# A nanobody against a DUF6879 domain-containing protein

Target, a DUF6879 domain-containing protein from Actinomycetes (possibly one domain of it): MRDLLNHAHGTQLTSAEYRADFGDRFWNAGPDGFWKIERRQTFQEPRDESWRAFNTGDWPTALRLIEEQRPDLEAEGRRLAEENIDAFRVRVVELPLTPYLAWELHLLRLVAETADQVRVIGPETAQPFEPLPELVLLGADVTYEVLYDDEGIAAGAARYIDRELTAACRQSLRQMFATGEDIQTFFEREVAPLPPPVG

Starting nanobody, numbered sequentially along the chain: EVQLVESGGGLVQAGGSLRLFCAASGFTSSNAWLAWLRQAPGKRREWVALIENGGEADYADSVKDRFTISRDNAKNTVSLQMNSLKPEDTAIYFCARGHRFLFRLWGQGTQVTVSS

Backbone model:
């Protein structure tokens, strides 16, 4: 999928610019909806209270802070339904799980219960599409490549306003999503039996 | 019910100051960034300032050194101190809240008008 981006002109956004631009556009996404793929097996999330608890070894607090997000996520799910916006996420997961993924999949399972449709794929399913950028697609013509610094902390995005690029990326994500495993099924098999992860 | 309510807007002379407030209610998680955005007539909405849950702030270049964002996590409030106001700061100002996988919630906005 990287090849699709190589033929397009992107606009560089800082993290604050990206979050504001995404928020301004999200509720006007229309029938093409929202799509996201995450390929990296680990990120750093210093701005996330649950991640910080996980990272310092306080697993009970990390889980509690995830569950406390449920009412907000339920409100988002209701608004998605009211606005007729579909939201899809593909998570590429390698086994054995990284500690980050062992934490993140608890949050993604909650997101799938409340707001978005989430499926897990293995690296073998992802292979025909590699190299995979970290992508967010919004509506008919907005593609974001989410950028990360050397520590794995979100560091803004490259934004592409390009209908053909966005449609091509969405077709690839749709193909991967169609072969993906439901996150609840994956979670019960691969995550729920694990001991608390060490950050 | 989740709500964001802005206040503190009004008419002010160029060079003057205003302080905007936003009360967030109905949220059960404090794990969010808070922001101010604005929309001038006939313009696209633009971000003004953003403050992380931990208190780190970032500003649009057009308001840097004139505006200050702050938050009170115990009260679920965010404020925007606006100094040295210019006519081009005239806009509806919106409070916003979001985090990682969640949508951004907007208030109804508060009008700021800066006269020459």
């Amino acid at each position: 999928m990287r090849d699709l981006l190589n033929h397009a002109h992107g606009t560089q956004l800082t993290s604050a610019e990206y979050r504001a631009d995404f928020g301004d556009r999200f509720w006007n996404a229309g029938p093409d909806g929202f799509w996201k793929i995450e390929r990296r097996q680990t990120f750093q999330e210093p701005r996330d209270e649950s991640w910080r608890a996980f990272n310092t070894g306080d697993w009970p607090t990390a889980l509690r802070l995830i569950e406390e997000q449920r009412p907000d996520l339920e409100a988002e799910g209701r608004r998605l339904a009211e606005e007729n916006i579909d939201a899809f996420r593909v998570r590429v997961v390698e086994l054995p799980l990284t500690p980050y993924l062992a934490w993140e999949l608890h949050l993604l399972r909650l997101v799938a219960e409340t707001a978005d449709q989430v499926r897990v794929i293995g690296p073998e399913t992802a292979q025909p599409f590699e190299p995979l950028p970290e992508l967010v697609l919004l509506g008919a013509d907005v593609t974001y490549e989410v950028l990360y610094d050397d520590e794995g902390i979100a560091a803004g995005a490259a934004r592409y306003i390009d209908r053909e690029l966005t449609a091509a990326c969405r077709q690839s994500l749709r193909q991967m999503f169609a072969t993906g495993e439901d996150i609840q099924t994956f979670f019960e098999r691969e995550v729920a039996p694990l001991p608390p992860p060490v950050g | 019910e989740v709500q964001l309510v802005e206040s503190g807007g009004g008419l002010v002379q160029a060079g003057g100051s205003l302080r905007l407030f936003c009360a967030a209610s109905g949220f059960t998680s404090s794990n969010a960034w808070l922001a101010w955005l604005r929309q001038a007539p006939g313009k696209r909405r633009e971000w003004v300032a953003l403050i992380e849950n931990g208190g780190e702030a970032d500003y649009a270049d057009s308001v840097k050194d004139r505006f200050t964002i702050s938050r009170d996590n115990a009260k679920n409030t965010v404020s925007l101190q606006m100094n040295s106001l210019k006519p081009e700061d005239t806009a509806i100002y919106f409070c916003a809240r979001g985090h990682r996988f969640l949508f951004r919630l907007w208030g109804q906005g508060t009008q700021v008008t800066v006269s020459s």

All structures and binding outcomes here were computed, not measured.

Round 1. The swaps were T28->L and S29->T in CDR1 and L50->F in CDR2. T28 had grazed target D72, S29 had grazed Q69 and D72, and L50 had packed against A16 and R19. Predicted affinity fell far below that of the starting design, which remained the running best. The model could not place the variant reliably, so its contacts offered no explanation.

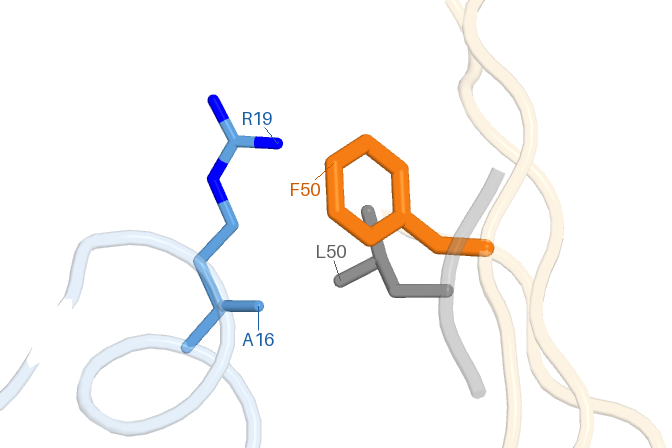
L50->F beside target A16 and R19, with the old side chain gray, the new one orange and target residues blue. Here and below, any dashes link polar atoms that lie close in one sampled model; the text follows the consensus of the predictions, so the two can differ.

Round 2. S29->T and S30->T were combined with R100->M in CDR3. S29 had brushed target Q69 and D72, and S30 had hydrogen-bonded to E49. Binder R100 had formed salt bridges with target E45 and E104, hydrogen-bonded to Y100 and rested on W103. The variant scored level with the running best and was not kept. Both threonines made little or no contact, and M100 only packed against target E45. The lost salt bridges may have been worth little in this pose.

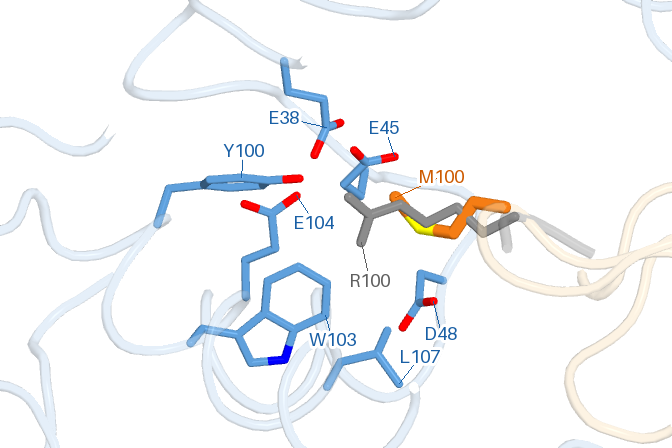
R100->M with target E38, E45, D48, Y100, W103, E104 and L107.

Round 3. W33->D in CDR1 came with E52->D in CDR2. W33 had lain against target R19, and E52 had formed salt bridges with R19 and R47. The pair was predicted to bind worse and was dropped. D33 took over the bridge to R19, while the shorter D52 reached only R47. The pose shifted, separating binder D58 from target A16 and binder L102 from E76, losses that may have outweighed the new contacts.

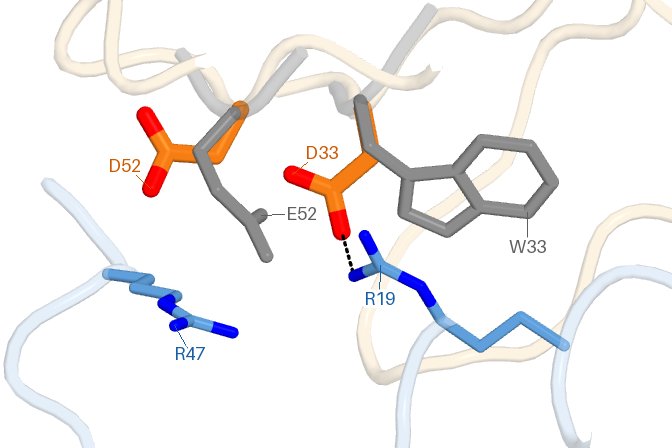
E52->D and W33->D with target R19 and R47.

Round 4. Both swaps were in CDR2: G54->V, where the glycine had no stable contact, and D58->Y, where the aspartate had packed against target A16. Predicted affinity rose, making this the running best. Y58 kept A16 and added a hydrogen bond to target R47, while V54 brushed R52. Binder R100 also gained a salt bridge with target E38. An aromatic ring plausibly suited the small, nonpolar A16 better than a carboxylate, though either swap could have contributed.

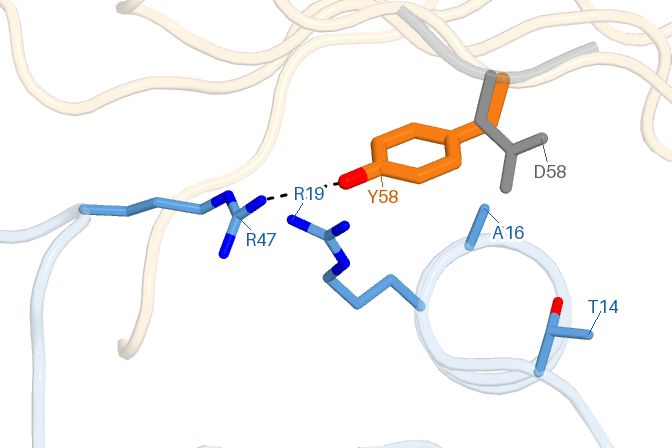
D58->Y with target T14, A16, R19 and R47.

Round 5. Next came S30->G, Y58->F and L102->A. S30 and Y58 had hydrogen-bonded to target E49 and R47 respectively, with Y58 also on A16, and L102 in CDR3 had packed against D72, L73 and E76. The variant was expected to be a weaker binder and was set aside. Both hydrogen bonds disappeared along with the hydroxyls, and A102 lay against target G23 and F26 in a shifted pose. Binder R45 lost its salt bridge with target D24. Trimming three side chains probably removed too much support.

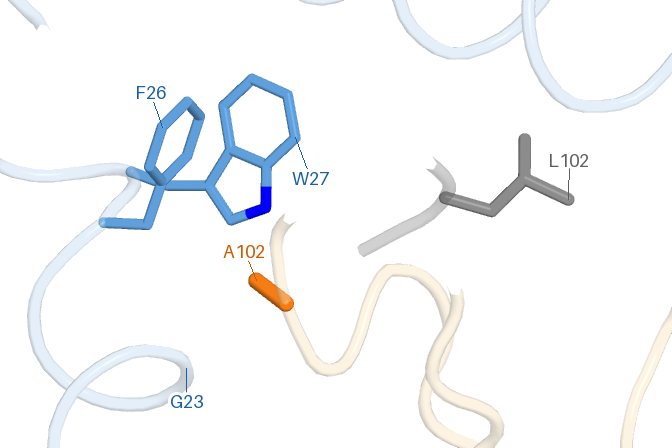
L102->A with target G23, F26 and W27, the old binder overlaid on the new pose.

Round 6. This round made E52->D, N53->P and L102->E. E52 had paired with target R19 and R47, N53 had hydrogen-bonded to the R47 backbone, and L102 had rested on D72, L73 and E76. The result was predicted to bind better and became the running best. The pose moved, letting E102 pack against target F22 and form salt bridges with K36 and R89, though near the acidic D116. D52 kept R47, and P53 made only glancing contact. Reaching two basic strand residues was a plausible, but not isolated, source of the gain.

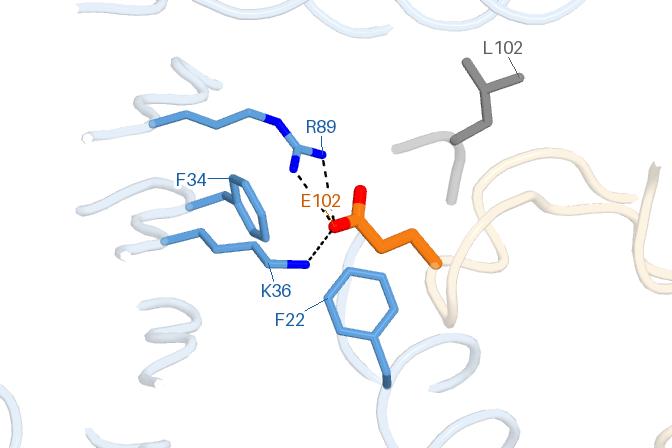
L102->E with target F22, F34, K36 and R89, the old binder overlaid on the new pose.

Round 7. Y58->I accompanied E102->D and R104->V in CDR3. Y58 had hydrogen-bonded to target R47, and E102 had bridged K36 and R89. Binder R104 had packed against target F26, formed salt bridges with E76 and D116, and made a backbone hydrogen bond to W27. By the model, the variant was far less likely to bind, and it was discarded. I58 touched target A16, D102 paired with R19 instead, and V104 only skimmed W27 and R79. Shortening both charged side chains probably dismantled the CDR3 charge network.

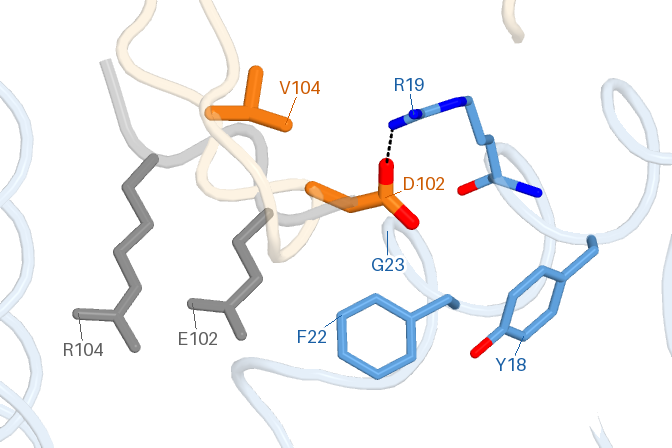
R104->V and E102->D with target Y18, R19, F22 and G23, the old binder overlaid on the new pose.

Round 8. The swaps were S29->K and P53->Y. S29 had sat against target E68 and Q69, and P53 had lightly touched R47 and E49. Predicted affinity fell steeply, so neither was kept. K29 found no salt bridge. Y53 spread over target R47, D48, E49 and R52, hydrogen-bonding to R52, but binder N31, D52 and V54 each lost packing there. The ring may have displaced its neighbours.

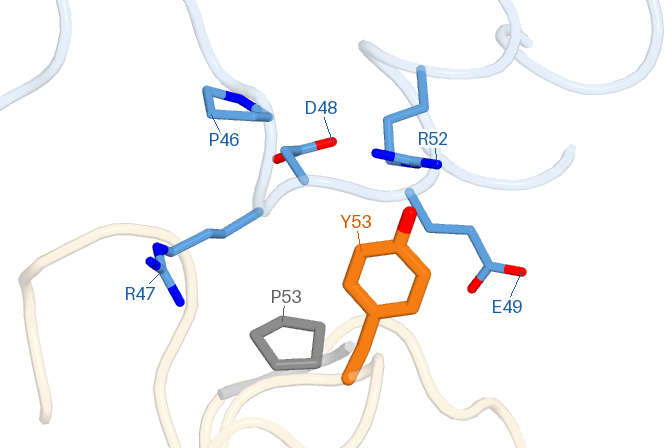
P53->Y with target P46, R47, D48, E49 and R52.

Round 9. CDR1 received N31->D and W33->Y. N31 had hydrogen-bonded to target D48 and the E49 backbone, and W33 had packed against R19 and R47. The variant scored far below the running best, which stood. Y33 preserved the tryptophan's packing, whereas D31 put a negative charge beside target D48 and E49. Repulsion there was the likelier cause.

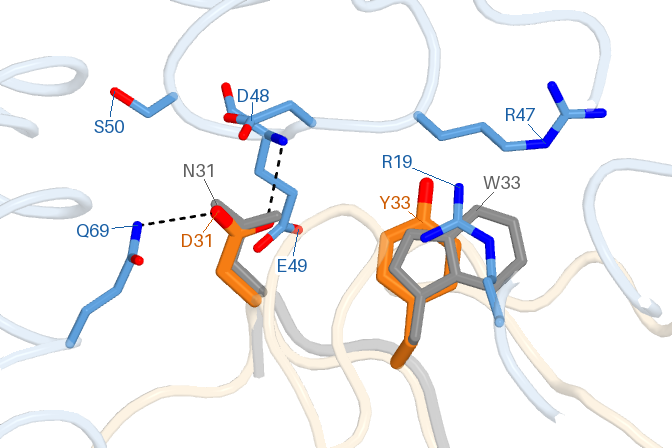
N31->D and W33->Y with target R19, R47, D48, E49, S50 and Q69.

Round 10. N31->S was tried with F103->P and L105->V in CDR3. N31 had held target D48 and E49, F103 had leaned on R19, and L105 had covered D72, A75 and E76. This was expected to be a much weaker binder and was not carried forward. P103 touched target R19 and F22, but S31 and V105 made only faint contact. Both were probably too short, and proline may also have constrained the loop.

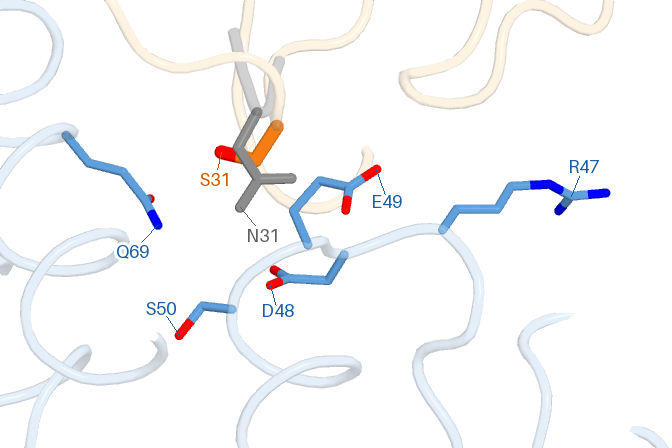
N31->S with target R47, D48, E49, S50 and Q69.

Round 11. The swaps were Y58->F, F101->W and R104->Y. Y58 had hydrogen-bonded to target R47, F101 in CDR3 had packed against Y18, R19 and A154, and R104 had paired with E76 and D116. The design was predicted to bind far worse and was dropped. F58 touched only target A16 and W101 only L107, while Y104 settled on D72, A75 and E76. Losing the arginine's salt bridges may have let CDR3 slip.

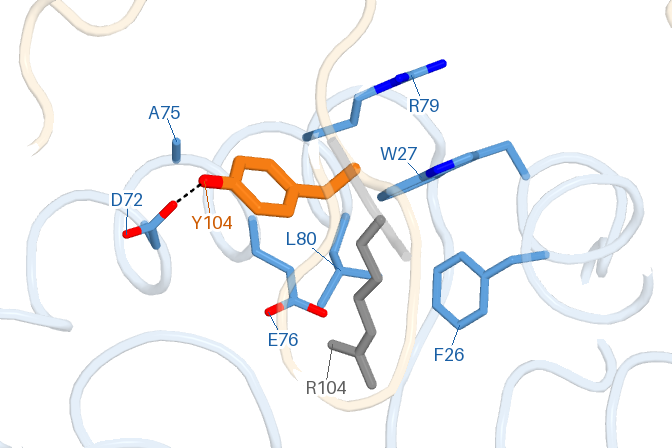
R104->Y with target F26, W27, D72, A75, E76, R79 and L80.

Round 12. S30->N, W33->D and F103->L went in together. S30 had no lasting contact in this pose, W33 had packed against target R19 and R47, and F103 against R19. The variant scored above the running best and replaced it. D33 formed a salt bridge with R19, L103 stayed against R19, and N30 remained free. Binder R100 gained packing on target E104 and L107. Charge pairing with R19 may have helped, but D33 and D52 had scored worse together in round 3, so their value apparently depended on the other swaps or the pose.

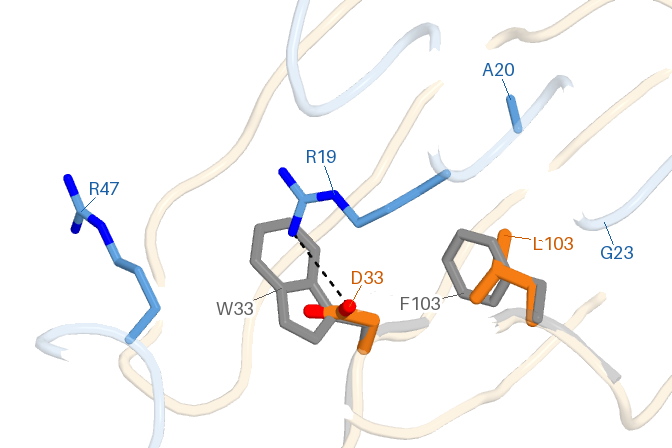
F103->L and W33->D with target R19, A20, G23 and R47.

Round 13. L50->F was paired with L105->N. L50 had packed against target R19, and L105 against D72, A75 and E76. Predicted affinity dropped sharply, and the running best was retained. N105 made no stable contact, suggesting that this helix face needed a nonpolar side chain. F50 reached target A16 while binder Y58 lost it, so crowding may have contributed, here and perhaps in round 1.

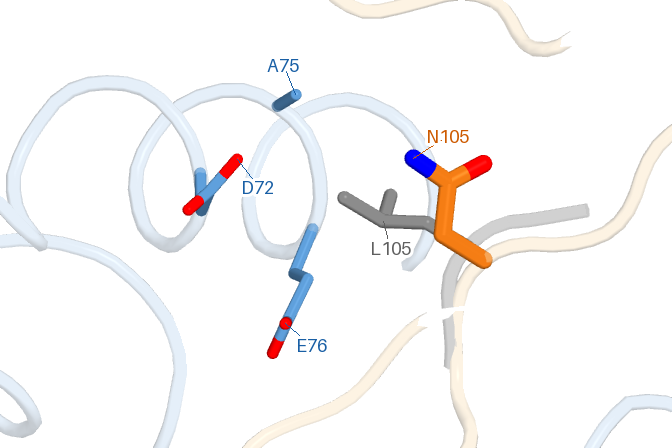
L105->N with target D72, A75 and E76.

Round 14. CDR3 took E102->R and L103->M. E102 had bridged target K36 and R89 and packed against F22 and F34, and L103 had touched R19. The model rated the variant much less likely to bind, and it was discarded. R102 paired with target E76 but lay near the positive R89, and M103 moved to G23. Reversing the charge at a basic site probably did most of the damage.

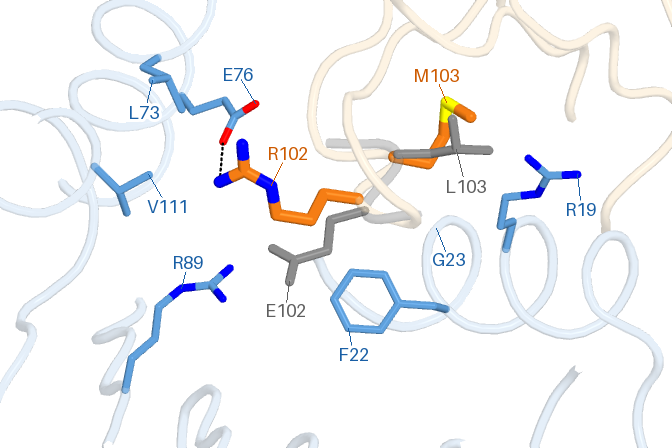
E102->R and L103->M with target R19, F22, G23, L73, E76, R89 and V111.

Round 15. The swaps were N31->L and F101->W. N31 had hydrogen-bonded to target D48 and E49, and F101 had rested on Y18, R19 and A154. Predicted affinity was essentially unchanged, so the running best stayed. L31 lost the hydrogen bonds but still packed against target E49, and W101 kept the phenylalanine's partners and added S15. Either both were tolerated or their effects cancelled, which made tryptophan a less likely explanation for round 11.

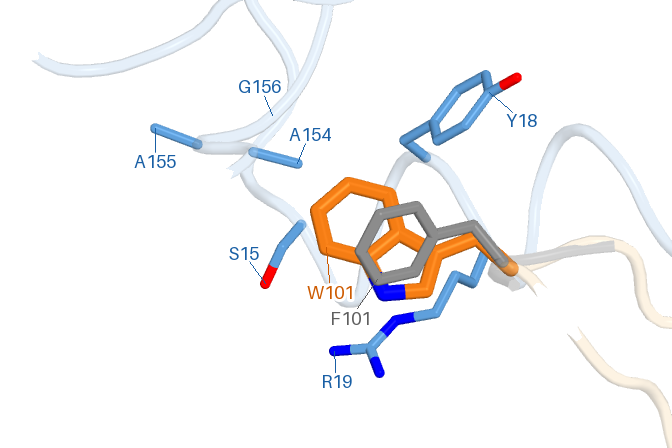
F101->W with target S15, Y18, R19, A154, A155 and G156.

Round 16. D52->Y came with R104->H. D52 had lain against target R47, and R104 had paired with E76 and D116 while packing on F26. The variant was predicted to bind much worse and was not kept. Y52 still touched R47. H104 retained the backbone bond to target W27 and packing on E76, but neither salt bridge. As in rounds 7 and 11, losing the long, positive side chain was the likely cost.

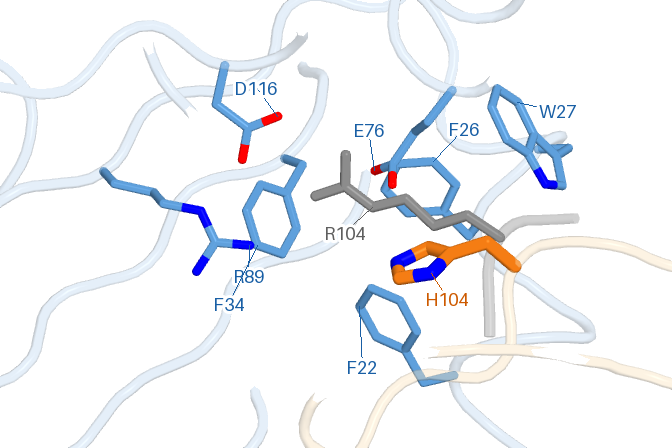
R104->H with target F22, F26, W27, F34, E76, R89 and D116.

Round 17. F27->Y and D33->Y in CDR1 were joined by R97->K in CDR3. Binder F27 had packed against target E68, D33 had paired with R19, and R97 with D72. The variant scored about even with the running best and was not adopted. Y27 added a hydrogen bond to target E68 and packing on P71, Y33 hydrogen-bonded to and packed against R19, and K97 kept the D72 bridge. Each seemed to preserve its predecessor's role.

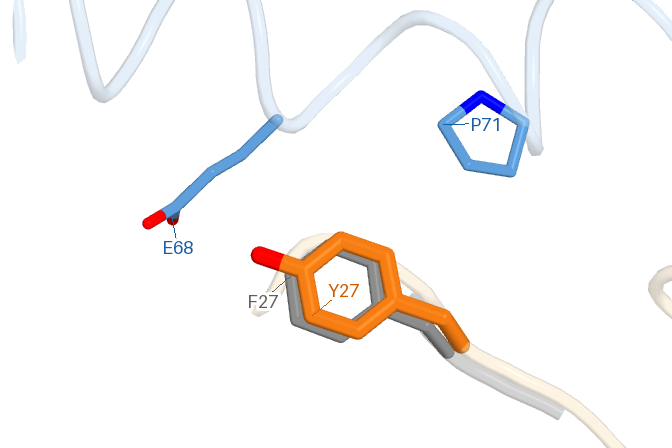
F27->Y with target E68 and P71.

The best design overall came from round 12 and was predicted to bind far better than the start, with a confidently modelled interface. It carried S30->N, W33->D, E52->D, N53->P, G54->V, D58->Y, L102->E and F103->L.

Final nanobody: EVQLVESGGGLVQAGGSLRLFCAASGFTSNNADLAWLRQAPGKRREWVALIDPVGEAYYADSVKDRFTISRDNAKNTVSLQMNSLKPEDTAIYFCARGHRFELRLWGQGTQVTVSS

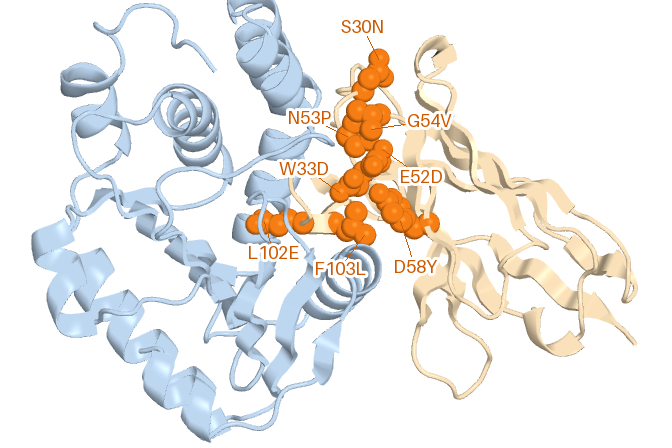
The whole final complex, with the target pale blue, the binder pale orange and side chains that differ from the start as orange spheres.

The predictions favored a CDR3 matched to the target's mixed charges, though no swap was tested alone. Binder position 102 did best as glutamate, reaching target K36 and R89, and 104 as arginine, reaching E76 and D116. Position 105 favored leucine against target D72, A75 and E76. Position 101 accepted phenylalanine or tryptophan beside target Y18, R19 and A154, and 97 accepted arginine or lysine opposite D72. Binder R100 met target E38, E45 and E104, but its importance was uncertain, since methionine had been tolerated in the earlier pose.

Around target R19, the predictions favored aspartate or tyrosine at binder position 33 and leucine at 50 and 103. Near target R47, they favored compact residues at 52 to 54, with tyrosine at 58 against A16. Position 31 suited an uncharged side chain long enough to reach target E49, such as asparagine or leucine. The changes to avoid, all found in designs with much lower predicted affinity, were an acid or serine at 31, large rings at 50, 52 or 53, a shorter or positive residue at 102, replacement of R104, and a smaller or polar residue at 105.